Q: A tryptophan on one of the target's helices lies against both contacting helices of the starting binder. What are the two proteins?

A: The target is a mannosylglycerate hydrolase MGH1-like glycoside hydrolase domain-containing protein from Clostridiaceae, possibly just one domain of it, and its partner is an 87-residue minibinder. All structures and outcomes here are predictions from a structural model, plausible but untested.

Q: Here is the target sequence: MYDIKTGYYYDLQINQDKYKLLVNRGKGTEGFIPLWANISTKEQAKAVRDNVMDENKFNTFMPIPTVSKDNPKYDPNRYWRGPVWLDQALFLIEGLRNYGYYEDAKLIAYKLFNNAKGLTGSDPIRENYNPETGEGLHATNFSWSAVAYYLIYTEVL

And here is the starting binder: HHHHFSERSRRLIELVKKILEDFDDAFKFIDDEEDAQMAAKWLVLLIMKIARKNKDPEAREEVRELMRNSGNPEIRRILEYLEEFAQ

This is the structural model for those sequences.
Amino acid sequence: MYDIKTGYYYDLQINQDKYKLLVNRGKGTEGFIPLWANISTKEQAKAVRDNVMDENKFNTFMPIPTVSKDNPKYDPNRYWRGPVWLDQALFLIEGLRNYGYYEDAKLIAYKLFNNAKGLTGSDPIRENYNPETGEGLHATNFSWSAVAYYLIYTEVL
Amino acid sequence: HHHHFSERSRRLIELVKKILEDFDDAFKFIDDEEDAQMAAKWLVLLIMKIARKNKDPEAREEVRELMRNSGNPEIRRILEYLEEFAQ
Repeated sequence: MYDIKTGYYYDLQINQDKYKLLVNRGKGTEGFIPLWANISTKEQAKAVRDNVMDENKFNTFMPIPTVSKDNPKYDPNRYWRGPVWLDQALFLIEGLRNYGYYEDAKLIAYKLFNNAKGLTGSDPIRENYNPETGEGLHATNFSWSAVAYYLIYTEVL
Repeated sequence: HHHHFSERSRRLIELVKKILEDFDDAFKFIDDEEDAQMAAKWLVLLIMKIARKNKDPEAREEVRELMRNSGNPEIRRILEYLEEFAQ
């Protein structure tokens, strides 16, 4: 759900017939989903894109941390609080392209491939990557990452 | 049923099985209920995205059945939610 005050999308927690907008968790990659689904207005898409391309938010060295760098819970070494998931980045890249942000999408894709250590080499593709160093983290030969890598390479670059 | 899938459709089905296996492994590291729901959402989106590329509706339905039968409560909750909005 879009929050006008922060210019961003947040997940919604459903407890029976009540809904809670999770703004207090801060900005995370879930905010890209409406752009990918092509259901945002042009103004909303621009607001999200501006967060994505901000070097103090999602445009880190290895871009698209699980939560924005300015999120209070951000930790580049903590599972689900920083490490970059290539499949989440794929959805963002497609979302940017849906709204005509082709150069931004290309920049993000380039950074993913250039800054993820071992991604374009002979090393096993990793589960996720440190947003500040590009180091591969957790599982090797991870199927989610392999699918995302292939789709980004073949459809964006 | 079992031998009616093309090679492309069989590759999709096997890929989805691997994605679900890797999800089970990753899910063990998620100790926050909101994060668990989010992770399952991303998984379902990824699977549905790659399944849409397949033109065979029976292969797409097999993929949905794989997700329904995964045994993960968060995946099942998401699929039930999506089915309600599709009706």

Each design is compared with the incumbent, the best so far. What does Phe23Tyr do in the binder's first helix?

A: It is computed to be neutral, so the starting binder remains the incumbent. Either ring rests against that tryptophan, the target's Trp144, and the added hydroxyl finds no steady partner.

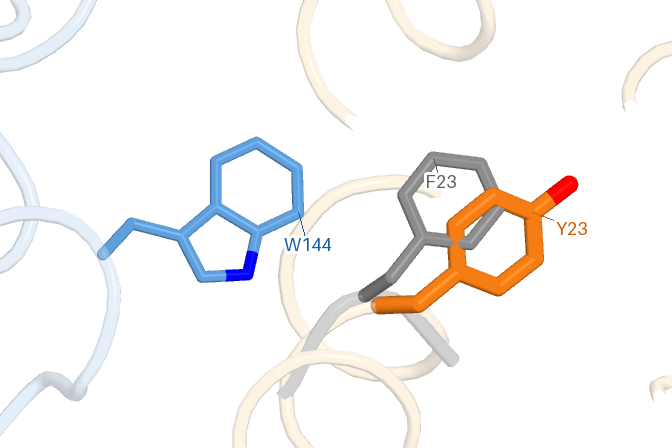
Phe23Tyr beside the target's Trp144, with the old side chain gray, the new one orange and target residues blue. Throughout, dashed lines are the polar contacts of just the one model drawn; the discussion ignores those that don't recur across predictions.

Q: What about Ile19Thr/Phe23Tyr, both in that helix?

A: The pair is computed to be unfavorable and is dropped. Thr19 keeps isoleucine's backbone hydrogen bond and packing with the target's Trp144, and adds a hydrogen bond to its Ser143. Since Tyr23 alone makes little difference, threonine is the likelier cause. The new bond may not repay the loss of nonpolar surface beside the tryptophan.

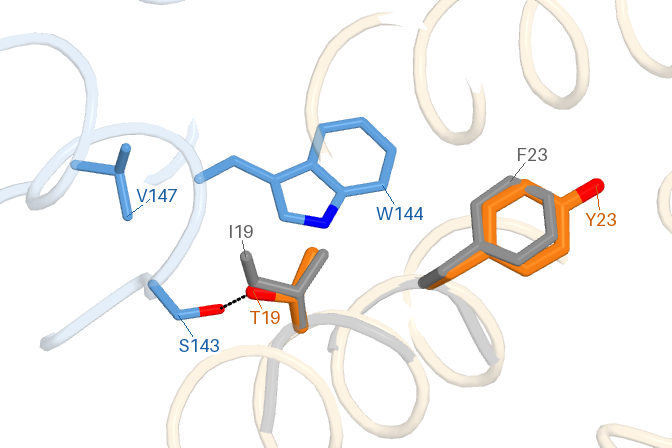
Ile19Thr/Phe23Tyr with the target's Ser143, Trp144 and Val147.

Q: Lys41Glu reverses a charge in the second helix. How does it fare?

A: The reversal is computed to be neutral and is not kept. A salt bridge to the target's Asp11 gives way to two neighboring negative charges. Meanwhile the binder's Gln37 gains a hydrogen bond to the backbone of the target's Leu12, which may compensate.

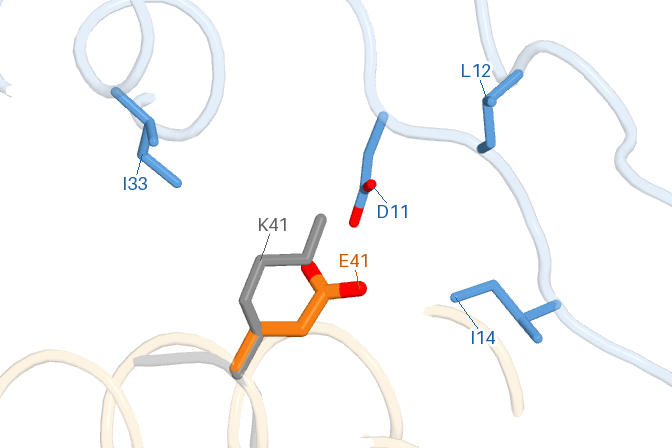
Lys41Glu near the target's Asp11, Leu12, Ile14 and Ile33.

Q: And Tyr81Asn, in the fourth helix?

A: No real change is computed, and the incumbent stands. The tyrosine only grazes the target's Ile14, and asparagine makes no lasting contact, so there seems little to lose here.

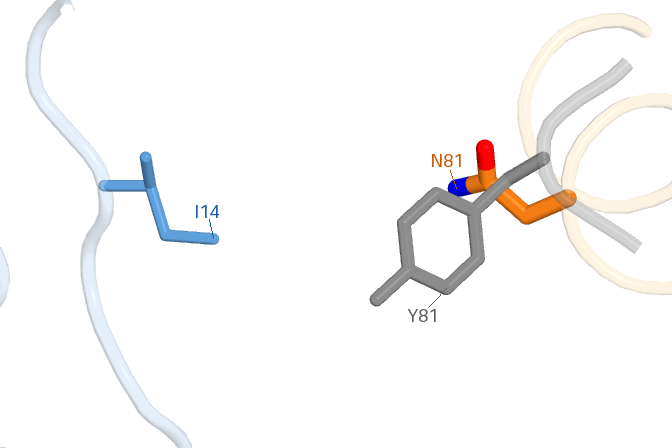
Tyr81Asn and the target's Ile14.

Q: What comes of Lys18Glu/Met38Tyr, one in each of the first two helices?

A: Together they are computed to be unfavorable, and neither is retained. Glu18 packs against the target's Ser143, which lysine merely brushes. Tyr38 keeps methionine's contacts with the target's Glu30 and Trp80, loses the one with Asp11 and hydrogen-bonds to Thr29. The rigid ring may fit less easily than a flexible chain, but the contacts do not reveal which replacement is responsible.

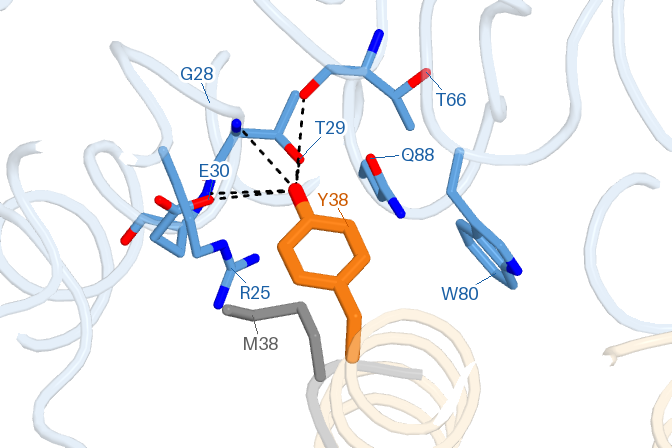
Met38Tyr among target residues including Thr29, Glu30 and Trp80.

Q: How does Ala26Val do, in the first helix?

A: This replacement is computed to be favorable, and the design becomes the incumbent. Alanine scarcely reaches the target's Tyr79, Glu127 and Phe142, whereas valine nestles against Tyr79, Trp85, Phe142 and Trp144. Its two extra methyl groups probably fill a hollow lined with aromatic rings, burying nonpolar surface on both sides.

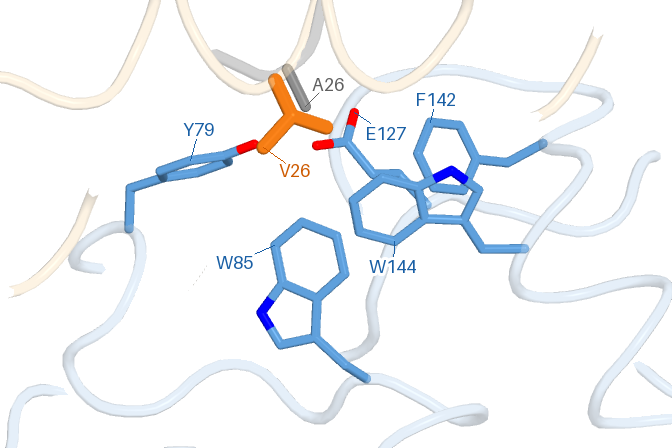
Ala26Val amid the target's Tyr79, Trp85, Glu127, Phe142 and Trp144.

Q: What happens with Asp22Trp, one turn earlier?

A: It is computed to be strongly unfavorable and is discarded. Aspartate lies against the target's Phe142 and hydrogen-bonds to both the backbone and side chain of Ser143. With tryptophan, the binder has no reliable predicted placement, so new contacts cannot be described. A bulky ring presumably crowds the spot, and it cannot accept hydrogen bonds as a carboxylate does.

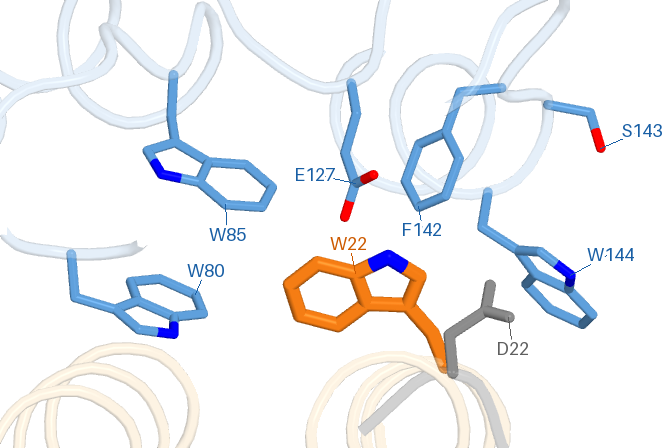
Asp22Trp with target residues including Phe142, Ser143 and Trp144.

Q: And Asp32Tyr, in the loop between the first two helices?

A: The effect is computed to be negligible, so Asp32 stays. Its salt bridge with the target's Arg81 is reduced to a glancing touch by tyrosine, and the binder's Asp35 loses its bridge to the target's Arg25. Elsewhere the binder's Lys49 gains one to the target's Glu155. The loop's salt bridge appears dispensable.

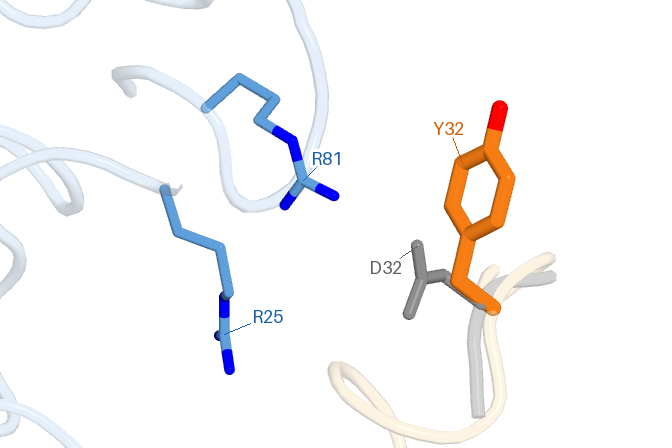
Asp32Tyr near the target's Arg25 and Arg81.

Q: What does Ile19Met bring to the first helix?

A: A favorable change is computed, and Met19 joins Val26 in the incumbent. Methionine preserves the backbone hydrogen bond and packing with the target's Trp144 while also reaching Val147. The binder's Leu46 now meets that valine too. Taken with the threonine design, this suggests that the position rewards nonpolar reach along the target's helix.

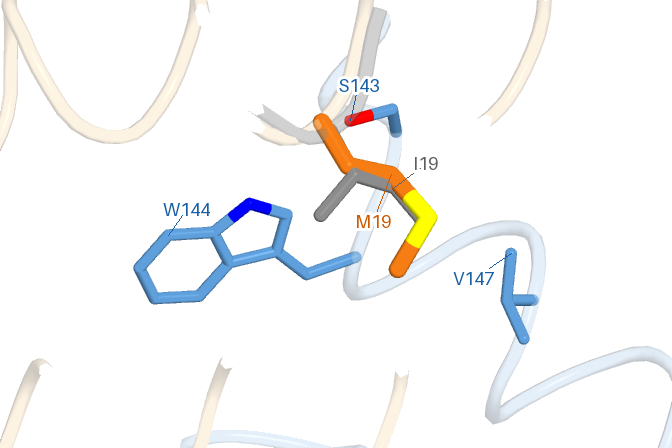
Ile19Met beside the target's Ser143, Trp144 and Val147.

Q: What about Leu43Ile/Arg77Ile, in the second and fourth helices?

A: That combination is computed to be unfavorable, leaving the incumbent in place. Ile43 packs against the target's Trp144 as leucine does, and Ile77 reaches the target's Ile14, where arginine has no steady contact. These contacts do not explain the decline. Isoleucine branches close to the backbone and may suit a helix less well, but neither replacement is seen alone.

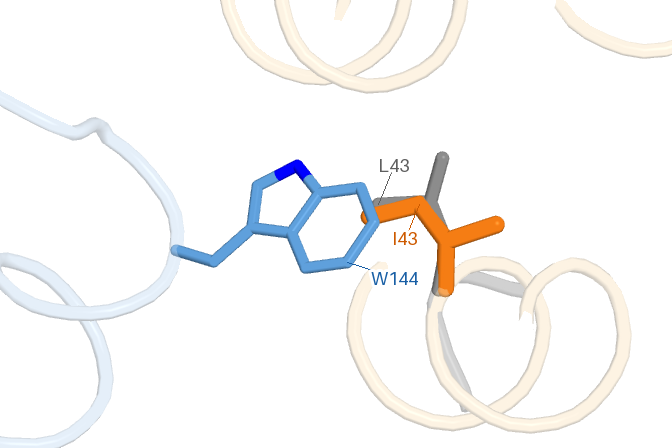
Leu43Ile against the target's Trp144.

Q: How does Asp32Arg/Ile50Val turn out, in the loop and second helix?

A: This design is computed to be unfavorable and is set aside. In the incumbent, Asp32 forms salt bridges with the target's Arg25 and Arg81, while arginine puts a positive charge near the target's Lys73 and Arg81. Position 50 only skims the target's Val147 and Leu151 with either side chain. Because uncharged tyrosine is tolerated at 32, repulsion is a better explanation than the missing bridges, although Val50 may contribute.

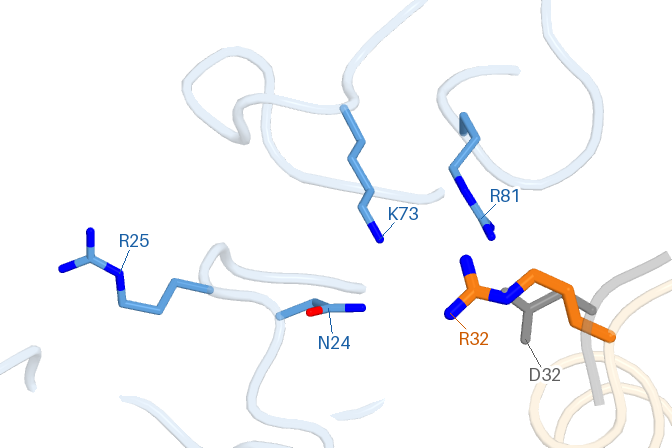
Asp32Arg near the target's Asn24, Arg25, Lys73 and Arg81.

Q: And Lys49Asp, in the second helix?

A: The computed effect is sharply unfavorable, so lysine stays. Its long chain lies across the target's Leu90, Phe91 and Leu151, and its charged tip pairs with Glu94. Aspartate touches the target's Trp36 and Phe91 instead and brings a negative charge close to Glu94. Lost packing and repulsion probably add up, which may be why this reversal costs so much more than the one at the binder's position 41.

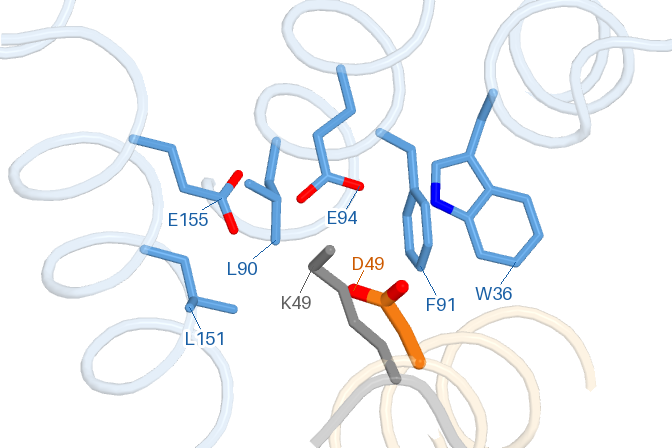
Lys49Asp with the target's Trp36, Leu90, Phe91, Glu94, Leu151 and Glu155.

Q: What does Glu34Met do, early in that helix?

A: It is computed to make little difference and is not adopted. Glutamate hydrogen-bonds to the target's Gln13, touches its Leu22 and forms a salt bridge with its Arg25. Methionine simply leans on Arg25. Those polar contacts may be worth little because water competes for them.

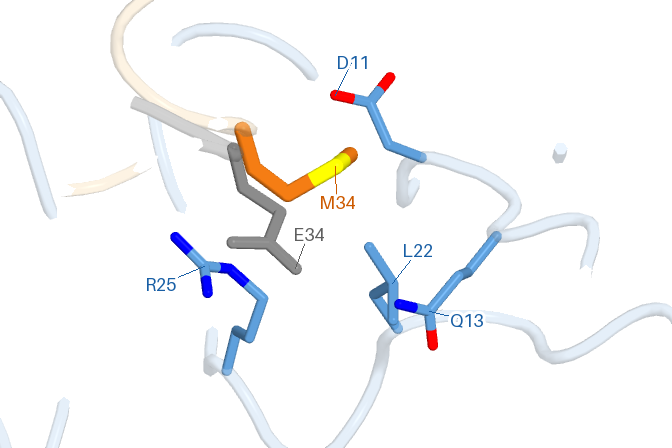
Glu34Met near the target's Asp11, Gln13, Leu22 and Arg25.

Q: And its neighbor, Asp35Ser?

A: Serine is computed to be unfavorable here, and the incumbent keeps Asp35. Both residues touch the target's Trp80, but only aspartate forms salt bridges with its Arg25 and Arg81. The binder's Ile30 also loses contact with the target's Tyr79. This carboxylate seems to anchor the basic patch more than those at 32 and 34 do.

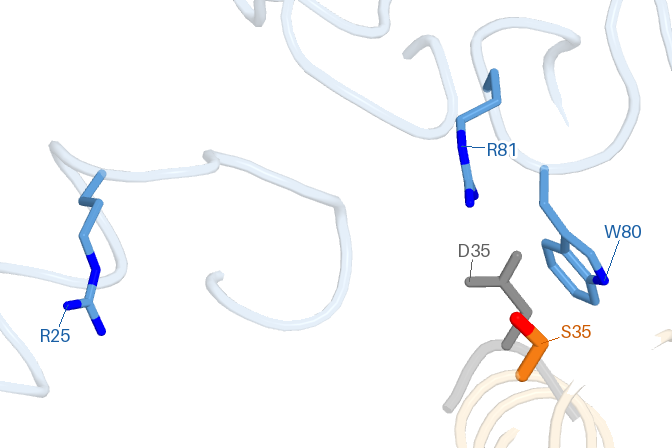
Asp35Ser with the target's Arg25, Trp80 and Arg81.

Q: What is the result of Asp22Glu/Leu45Met, in the first and second helices?

A: The two together are computed to be favorable, and both enter the incumbent. Glutamate retains aspartate's packing on the target's Phe142 and Trp144 and its hydrogen bonds to Ser143, while adding packing on Ser143 and a hydrogen bond to Trp144. Met45 touches the same target residues as leucine: Ile33, Trp36 and Phe91. One more methylene plausibly positions the carboxylate better, but the credit cannot be divided between the replacements.

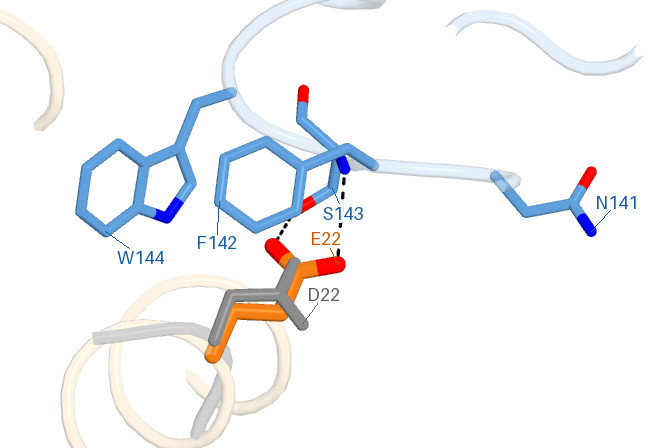
Asp22Glu beside the target's Asn141, Phe142, Ser143 and Trp144.

Q: Which design is best overall?

A: The one carrying Ile19Met/Asp22Glu/Ala26Val/Leu45Met. It is computed to be far more favorable than the start, with a confidently predicted interface.

Its sequence is: HHHHFSERSRRLIELVKKMLEEFDDVFKFIDDEEDAQMAAKWLVMLIMKIARKNKDPEAREEVRELMRNSGNPEIRRILEYLEEFAQ

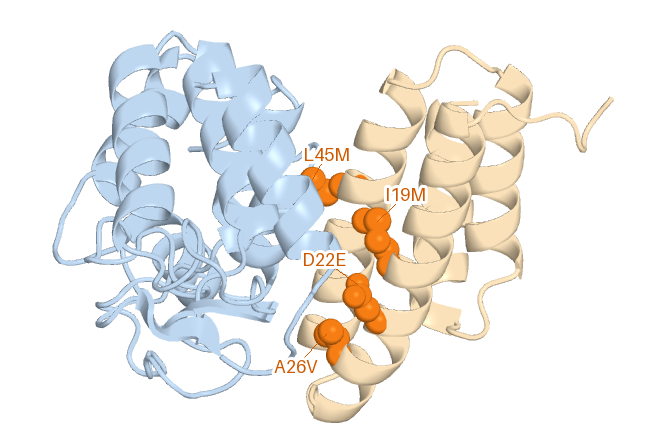
The whole final complex, with the target pale blue, the binder pale orange and side chains that differ from the start shown as orange spheres.

Q: So what does this target want from a binder?

A: The predictions favor nonpolar packing around the target's Trp144, supplied by the binder's Met19, Phe23, Val26, Leu43 and Leu46. Position 19 does best with a long, flexible side chain, and 26 with valine reaching into the aromatic hollow. The binder's Trp42, never varied, and Met45 cover the neighboring surface around the target's Ile33 and Phe91.

They also favor three charged anchors on the binder: a carboxylate at 22 for the target's Ser143 and Trp144, aspartate at 35 for its Arg81, and lysine at 49 for its Glu94, Glu155 and adjacent nonpolar residues. Binder positions 34, 41 and 81 look more forgiving, and 23 and 32 each accept tyrosine.

The clearest things to avoid are a bulky ring at 22, a short acid at 49 and loss of the charge at 35. With less certainty, since they appear only in paired replacements, the predictions also argue against a small polar residue at 19 and a positive charge at 32.